# Side-chain edits at the interface of an antibody Fv with an XRE family regulator

The target was a bacterial transcriptional regulator of the XRE family.

Target sequence: MHDYDIRSKIGLRIKELRAERGVSQEEFANLIGMSRSYFGEVETGKRNVAAVNLEKIAKGLGVSLAEFFDSEFFGE

Starting Fv, with the heavy chain (HC) and light chain (LC) each numbered sequentially: VH: QVQLQESGPGLVEPSGTLSLTCAVSGGSISPIQLYTWVRQTPGTGLEWIGEIFRAPITFYNPSLKSRVTISVDKSKNQFSLKLSSVIAADTAAYYCARIELTLYALAYWGQGTLVTVSS VL: DIQMTQSPSSLSASVGDRVSITCRASQNIDDFLNWYQQKPGKAPKLLINADQELASGVPSRVSGSGSGTDFTLTISSLQSEDFATYYCQQMLYDHGTFGQGTKVEIK

In silico complex, binder last:
Amino acid sequence: MHDYDIRSKIGLRIKELRAERGVSQEEFANLIGMSRSYFGEVETGKRNVAAVNLEKIAKGLGVSLAEFFDSEFFGE
Amino acid sequence: QVQLQESGPGLVEPSGTLSLTCAVSGGSISPIQLYTWVRQTPGTGLEWIGEIFRAPITFYNPSLKSRVTISVDKSKNQFSLKLSSVIAADTAAYYCARIELTLYALAYWGQGTLVTVSS
Amino acid sequence: DIQMTQSPSSLSASVGDRVSITCRASQNIDDFLNWYQQKPGKAPKLLINADQELASGVPSRVSGSGSGTDFTLTISSLQSEDFATYYCQQMLYDHGTFGQGTKVEIK
């Protein structure tokens, strides 16, 4: 298994949880009051997301930060 | 290096199901990588069909979503495309591909396979 | 949906020419724009990724520029192997969208 950096892992986790909710990137960014482009940059893994914004994303996904990081993406 | 190869019937009857398989060699299918299908016609160019990671998590082109299924068979190191209820407009070259996340791009492509929907 | 519009749809050029192809996104995609080259009967090949980095083996005469909605692929001195069709693709938003392609033909 090749290691991905933390930005890519966070992006994949967001994508996974957003898929479970069945919402588009645009719908989700609007829901949490975040610019569509900033959210897209975070989800692709290119942006090093600010901690405050990550908390906002996690809340919008319906999970705590602890639940967000409770994934095999981060435990390996 | 990772290599991708499409296989499947090149001819499909109208209303039937297009079924293709992409064999992955040079590496194991990873749950954290995105495996993708793209098709191409002279009239429509390149069209993203969908992708899968951490089966069964899939994303599909909204225009095809009702007819498309992408799946992974880890034991065979393959992922697959099924497109149901095909019509003449589904005649295309079909490519499997994989995203390289560090490049944010489709860096790995199969050779492509032509599928014809004959009437 | 994001629409990606390339222009021109085709161009004719000679070896040694400088050519430019443009790609316009219907919405701001920051710098998440990839370029691919495709020769007849072959799969597309990545040329330039979103950070305007050349893919492995791509000659330095190929470059990308732009951000936001307007992007340009430039080949500074066209060579015989550069006659092909070129596609842009946005990768910022769901189900990455390709442009319609630009065919670069020998004059």
């Amino acid at each position: 298994m090749h290691d991905y950096d933390i930005r890519s892992k966070i992006g994949l986790r967001i994508k996974e949880l957003r898929a479970e909710r069945g919402v588009s990137q645009e719908e989700f960014a609007n829901l949490i009051g975040m610019s569509r482009s900033y959210f897209g940059e975070v989800e692709t893994g290119k942006r090093n997301v600010a901690a405050v914004n990550l908390e906002k994303i996690a809340k919008g996904l319906g999970v705590s930060l602890a639940e967000f990081f409770d994934s095999e993406f981060f435990g390996e | 290096q990772v290599q991708l190869q499409e296989s499947g019937p090149g001819l499909v009857e109208p209303s039937g199901t297009l079924s293709l398989t992409c064999a992955v060699s040079g590496g194991s299918i990873s749950p954290i990588q995105l495996y993708t299908w793209v098709r191409q016609t002279p009239g429509t160019g390149l069209e993203w069909i969908g992708e899968i990671f951490r089966a069964p998590i899939t994303f599909y082109n909204p225009s095809l979503k009702s007819r498309v299924t992408i799946s992974v068979d880890k034991s065979k190191n393959q992922f697959s495309l099924k497109l149901s209820s095909v019509i003449a407009a589904d005649t295309a070259a079909y490519y499997c591909a994989r995203i390289e996340l560090t490049l944010y791009a489709l860096a790995y492509w199969g050779q492509g396979t032509l599928v014809t929907v004959s009437s | 949906d994001i629409q990606m519009t390339q222009s021109p749809s085709s161009l004719s050029a000679s070896v040694g020419d400088r050519v430019s192809i443009t790609c316009r996104a219907s919405q701001n995609i920051d710098d998440f724009l990839n370029w691919y080259q495709q020769k007849p009967g072959k799969a597309p090949k990545l040329l330039i990724n979103a950070d305007q980095e050349l893919a492995s083996g791509v000659p330095s005469r190929v470059s990308g520029s732009g951000s936001g909605t307007d992007f340009t692929l430039t080949i500074s001195s066209l060579q015989s192997e550069d006659f092909a069709t070129y596609y842009c693709q946005q990768m910022l938003y769901d189900h990455g969208t390709f442009g319609q392609g630009t065919k670069v033909e020998i004059k």

All structures and binding effects described here were predicted by computation, and none was measured.

## Design 1: HC Q33Y, HC Y104T and LC L92N

The starting Fv served as the reference for HC Q33Y, HC Y104T and LC L92N. HC Gln33 had grazed target Tyr4, HC Tyr104 had rested on target Thr44, and LC Leu92 had covered target Ser37, Gly40 and Glu41.

By the model, this design was far less likely to bind, and it was discarded. It could not be placed reliably on the target. Lost nonpolar packing may have contributed, but no single edit could be blamed.

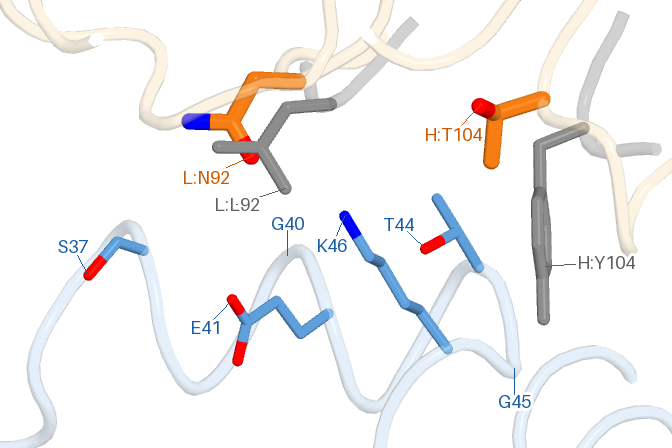
LC L92N and HC Y104T near target Ser37, Gly40, Glu41 and Thr44, with old side chains gray, new ones orange and target residues blue. Only one of the repeated predictions is pictured each time, with dashes for its possible hydrogen bonds; the text counts only contacts that most of the models share.

## Design 2: LC Y93R

LC Tyr93, which lay against target Arg36, was replaced by arginine. The predicted effect was strongly negative, and tyrosine stayed. No dependable binding geometry emerged, although trading an aromatic ring for a positive charge beside another arginine plausibly turned packing into repulsion.

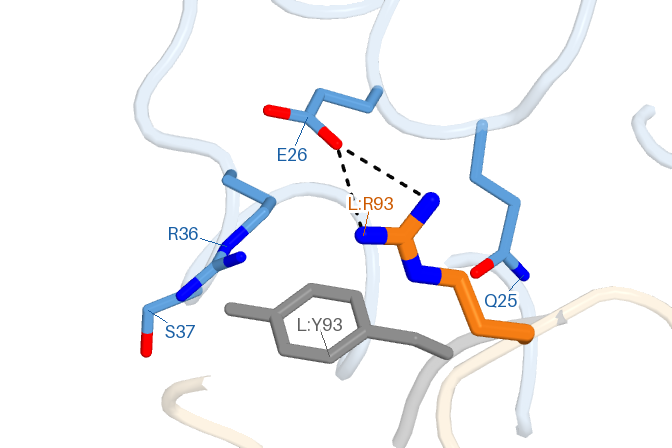
LC Y93R beside target Arg36 and Ser37.

## Design 3: LC Y93F

LC Y93F removed only the hydroxyl from the ring that contacted target Arg36. The modelled interface was about as good as before, so the reference stood. LC Phe93 still met target Arg36 and also reached Ser37, suggesting that the ring mattered more than its hydroxyl.

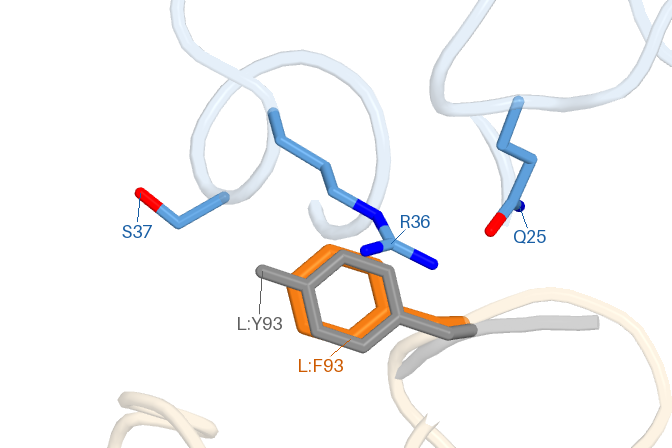
LC Y93F with target Gln25, Arg36 and Ser37.

## Design 4: HC F59D, LC Q27K and LC Y93V

HC F59D replaced a ring lying over target Lys15 and Ala19. Alongside it, LC Q27K and LC Y93V changed two partners of target Arg36, the first hydrogen-bonded to it and the second packed against it.

Together the edits were expected to reduce affinity greatly, and none was kept. The complex was too uncertain to reveal new contacts. Losing the aromatic rings and placing lysine near target Arg36 were both possible causes.

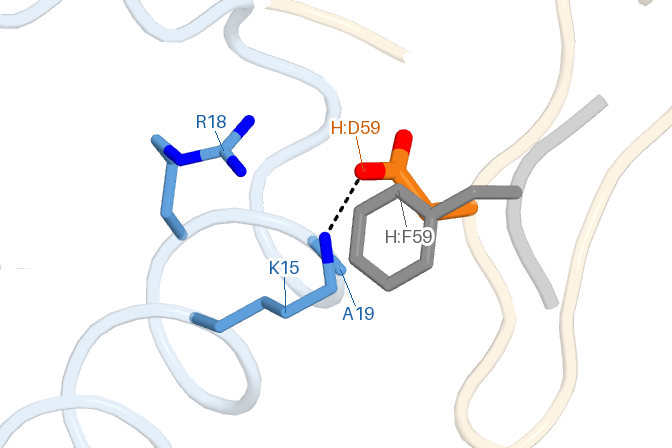
HC F59D near target Lys15, Arg18 and Ala19.

## Design 5: HC Q33N

HC Gln33, in marginal contact with target Tyr4, was shortened to asparagine. The predicted effect was neutral, and the edit was not adopted. HC Asn33 formed a hydrogen bond with target Tyr4. Elsewhere, LC Asp94 gained a salt bridge to target Lys15 and lost a hydrogen bond to the backbone of target Gln25, changes that apparently brought little net benefit.

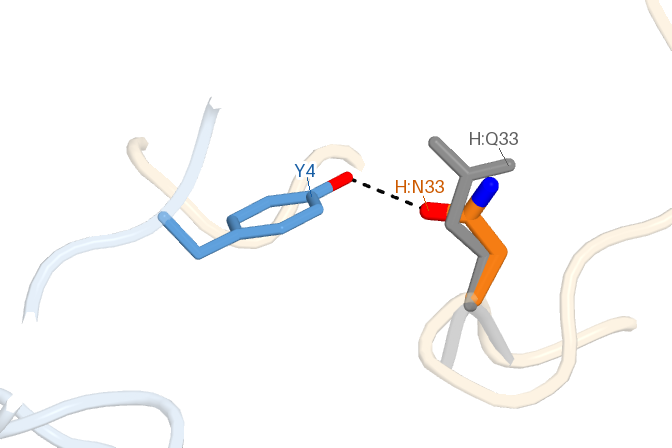
HC Q33N beside target Tyr4.

## Design 6: HC L101M

Methionine took the place of HC Leu101, which sat against target Tyr4 and Leu12. By the model, binding was about equally likely, and leucine was retained. HC Met101 touched the same residues, so this hydrophobic patch seemed to accept either nonpolar side chain.

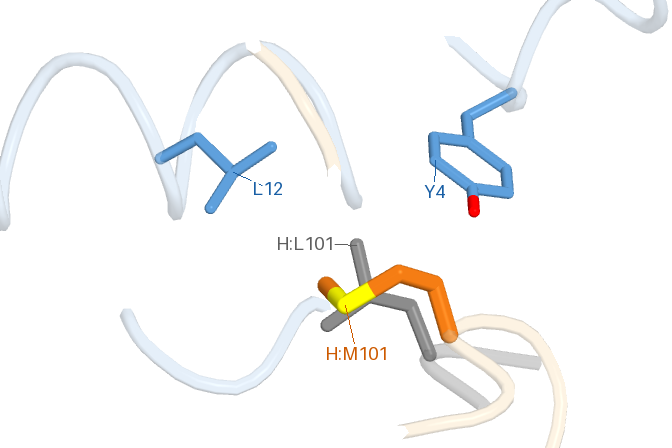
HC L101M with target Tyr4 and Leu12.

## Design 7: LC F32N

LC F32N substituted a small amide for a ring that had lain against target Glu41, Thr44 and Lys46. The modelled interface improved greatly, and this design became the reference.

LC Asn32 hydrogen-bonded to both target Glu41 and Lys46. An amide can donate to a carboxylate while accepting from an ammonium group, which probably suited this charged surface better than a phenyl ring did. The gain came even though LC Asp31 now lay close to the like charge of target Glu41.

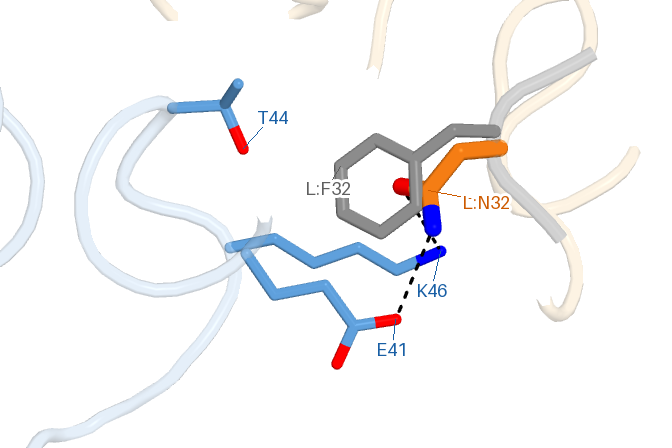
LC F32N among target Glu41, Thr44 and Lys46.

## Design 8: HC P31I

On the reference carrying LC Asn32, isoleucine replaced HC Pro31, which had only brushed target Glu72 and Phe73. Affinity was expected to stay much the same, and the reference was unchanged.

HC Ile31 made fuller contact with both residues and reached target Met1, while LC Asp94 gained a salt bridge to target Arg36. However, HC Arg54 lost its packing against target Glu72, which may have offset these additions.

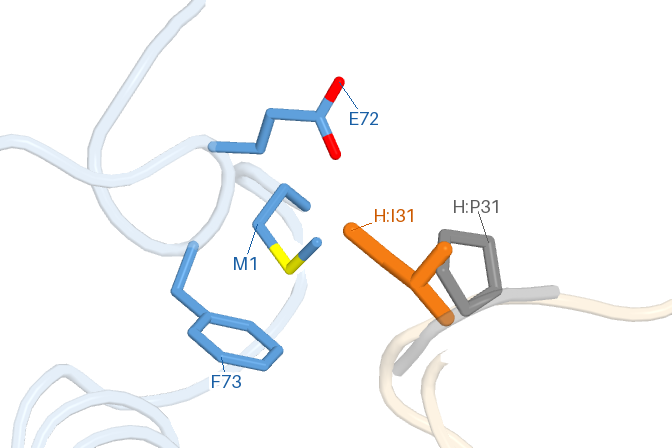
HC P31I near target Met1, Glu72 and Phe73.

## Design 9: LC L92K

LC Leu92, seated on the target helix at Ser37, Gly40 and Glu41, was changed to lysine. The model judged the design much less likely to bind, so leucine remained.

No trustworthy arrangement of the complex was obtained. Glycine leaves a shallow hollow on a helix that leucine can cover, and burying a charge there probably cost more than any attraction to target Glu41 could repay.

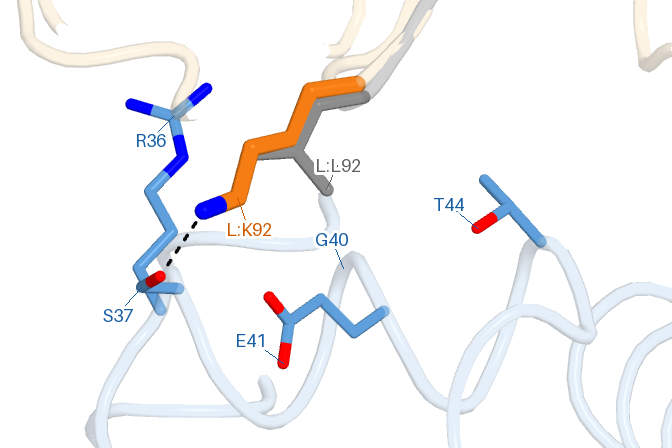
LC L92K with target Ser37, Gly40 and Glu41.

## Design 10: HC Q33N

HC Q33N, at the glutamine that lightly touched target Tyr4, was now made in the presence of LC Asn32. The modelled interface neither improved nor deteriorated appreciably, and glutamine stayed. HC Asn33 again hydrogen-bonded to target Tyr4, perhaps gaining little over bonding to water.

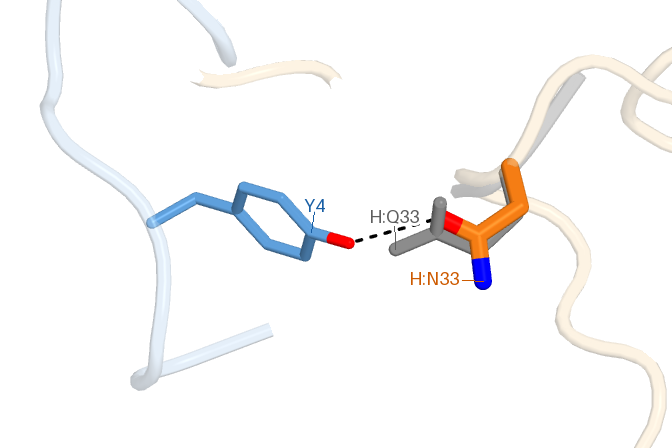
HC Q33N and target Tyr4.

## Design 11: HC Y104D

Aspartate replaced HC Tyr104, the ring resting on target Thr44. This edit was expected to reduce affinity and was dropped.

HC Asp104 left target Thr44 and hydrogen-bonded to target His2, which also engaged the backbones of HC Leu101 and Thr102. These bonds involved the target's probably flexible N-terminus and seemed a poor substitute for aromatic packing on a helix.

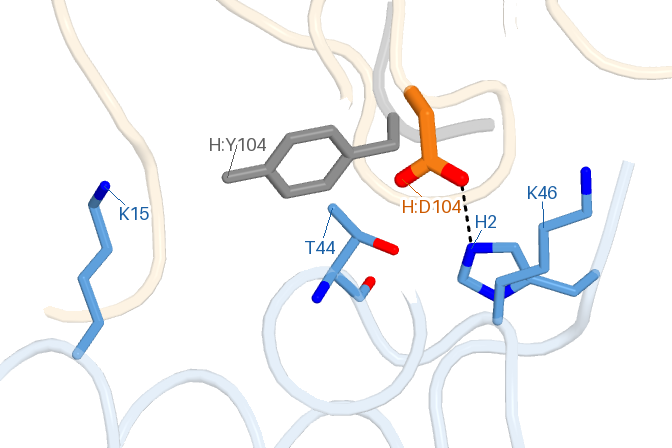
HC Y104D with target His2, Lys15, Thr44 and Lys46.

## Design 12: HC F53E

HC F53E put an acid in place of a ring contacting target Lys15 and Glu16. The predicted effect was negligible, and the reference kept phenylalanine.

HC Glu53 lay against target Leu12 and Glu16, close to the latter's negative charge. HC Arg54 lost packing with target Glu16, Glu72 and Phe73 and approached the positive target Arg13. New contacts from HC Ile32 to target Lys9 and from HC Leu34 to target Leu12 may have compensated, but the contacts did not fully explain the tolerance.

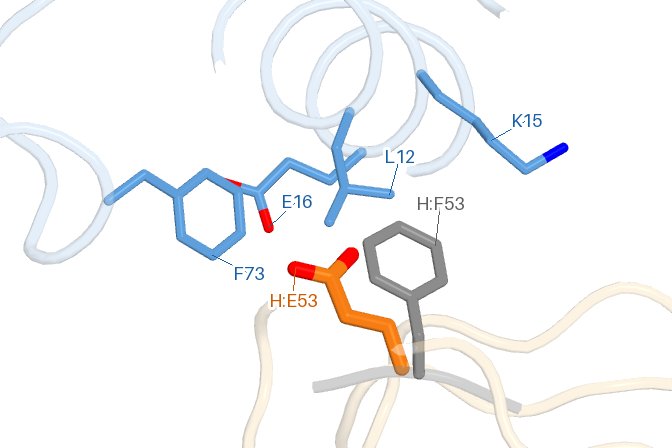
HC F53E near target Leu12, Lys15, Glu16 and Phe73.

## Design 13: LC D30N

LC Asp30, whose carboxylate lay near that of target Glu41, was changed to asparagine. By the model, the design was more likely to bind, and it became the reference.

LC Asn30 formed a hydrogen bond with target Glu41. Because the two side chains are almost identical in shape, the benefit most likely came from exchanging a repulsive charge for a hydrogen-bond donor.

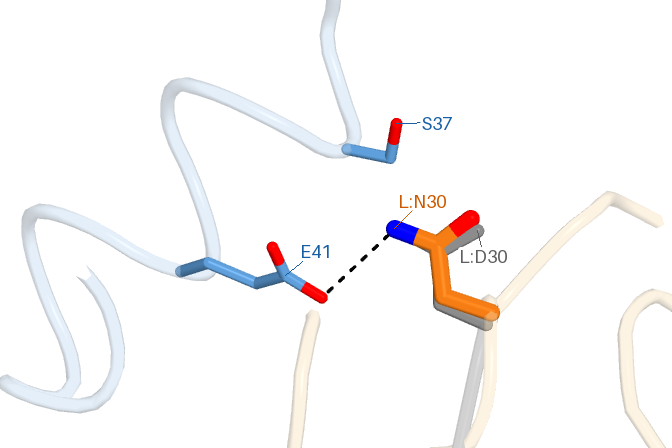
LC D30N beside target Ser37 and Glu41.

## Design 14: HC Y104N, LC D31Y and LC Y93F

This design combined HC Y104N, LC D31Y and LC Y93F. In the reference, HC Tyr104 contacted target Thr44, LC Asp31 formed a salt bridge with target Lys46 while lying near Glu41, and LC Tyr93 touched target Arg36 and Ser37.

The modelled interface deteriorated, and the edits were set aside. HC Asn104 still met target Thr44, LC Tyr31 found no stable partner, and LC Phe93 retained only target Arg36. LC Asp94 also came near the like charge of target Glu43. Since LC Y93F had been neutral on the starting Fv, the lost salt bridge or the loss of the HC Tyr104 ring seemed likelier causes.

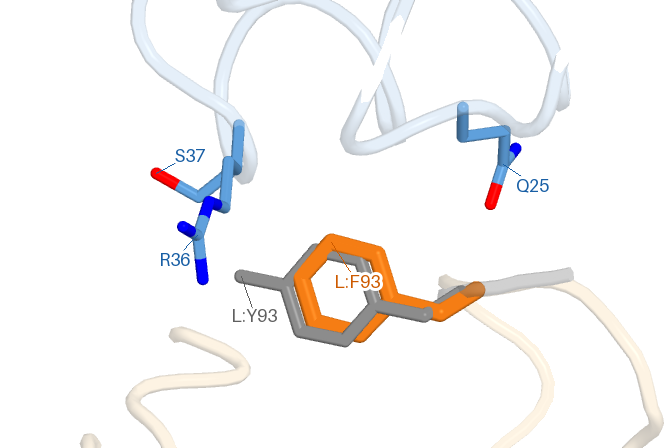
LC Y93F near target Gln25, Arg36 and Ser37.

## Design 15: HC P31I, HC I32Y and HC I57T

HC P31I, HC I32Y and HC I57T were introduced together. HC Pro31 had skimmed target Glu72 and Phe73, HC Ile32 had nestled against target Tyr4, Leu12 and Phe73, and HC Ile57 had contacted target Glu16.

The combination was expected to enhance affinity and was carried forward as the reference. HC Ile31 settled against target Glu72 and Phe73. HC Tyr32 lay against target Tyr4, Lys9 and Phe73 and hydrogen-bonded to the backbone of target Glu72 and Phe73, whereas HC Thr57 only grazed target Glu16 and Ala19. Elsewhere, HC Phe59 reached target Arg18, HC Leu101 reached target Ser8, and the LC Leu92 backbone hydrogen-bonded to target Gln25.

Tyrosine's ability to combine packing with hydrogen bonding offered a plausible explanation, especially as HC P31I had been neutral on an earlier reference. No design isolated HC I32Y, however, so the gain belonged to the set.

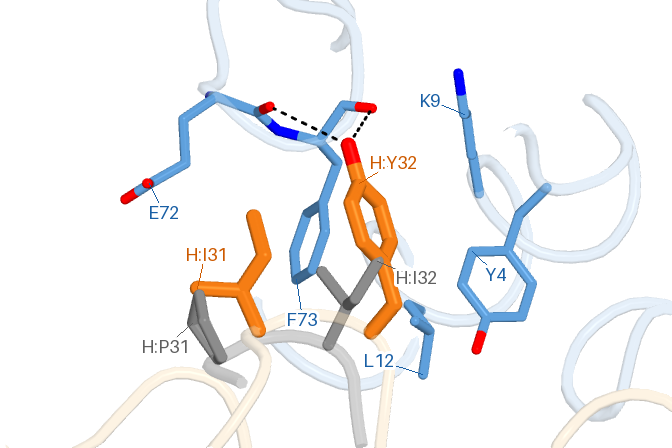
HC I32Y and HC P31I with target Tyr4, Lys9, Leu12, Glu72 and Phe73.

## Design 16: HC R54N

Asparagine replaced HC Arg54, which lay along target Glu16, Glu72 and Phe73 and formed salt bridges with both glutamates. Predicted affinity hardly changed, and arginine was retained. HC Asn54 hydrogen-bonded to target Glu16 and still touched Phe73. The salt bridges may have contributed little once the cost of stripping water from their charges was paid.

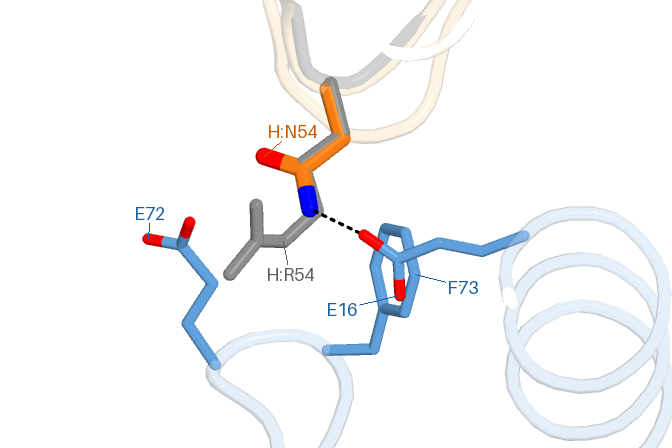
HC R54N near target Glu16, Glu72 and Phe73.

## The design with HC P31I, I32Y and I57T and LC D30N and F32N

Design 15 was the best overall. By the model, it was far more likely to bind than the starting Fv, and its interface was predicted with confidence.

Final sequence: VH: QVQLQESGPGLVEPSGTLSLTCAVSGGSISIYQLYTWVRQTPGTGLEWIGEIFRAPTTFYNPSLKSRVTISVDKSKNQFSLKLSSVIAADTAAYYCARIELTLYALAYWGQGTLVTVSS VL: DIQMTQSPSSLSASVGDRVSITCRASQNINDNLNWYQQKPGKAPKLLINADQELASGVPSRVSGSGSGTDFTLTISSLQSEDFATYYCQQMLYDHGTFGQGTKVEIK

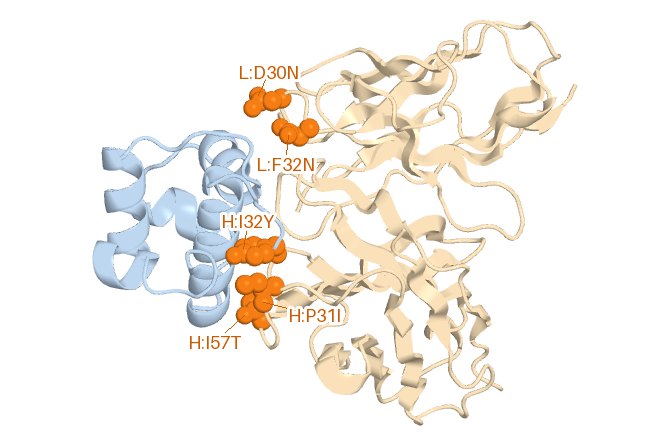
The whole final complex, with the target pale blue, the binder pale orange and side chains that differ from the start as orange spheres.

## What the predictions favored

The clearest preference was for small, neutral amides at LC 30 and 32, hydrogen-bonding to target Glu41 and, from LC 32, to target Lys46. Nearby, the predictions favored leucine at LC 92 over target Gly40, an aromatic ring at LC 93 against target Arg36, and tyrosine at HC 104 on target Thr44. Around target Tyr4, Leu12 and Phe73, they favored HC Ile31 and Tyr32, introduced together with HC Thr57, and accepted leucine or methionine at HC 101.

The final model also retained salt bridges from HC Glu51 to target Lys15, LC Asp51 to target Lys46 and LC Asp94 to target Arg18, although these binder positions were never edited. HC 53 tolerated glutamate, and HC 33 and 54 tolerated asparagine. The case for keeping HC Phe59, LC Gln27 and LC Asp31 rested only on combined edits.

The predictions argued against lysine at LC 92, arginine at LC 93, aspartate at LC 30 or HC 104, and phenylalanine at LC 32.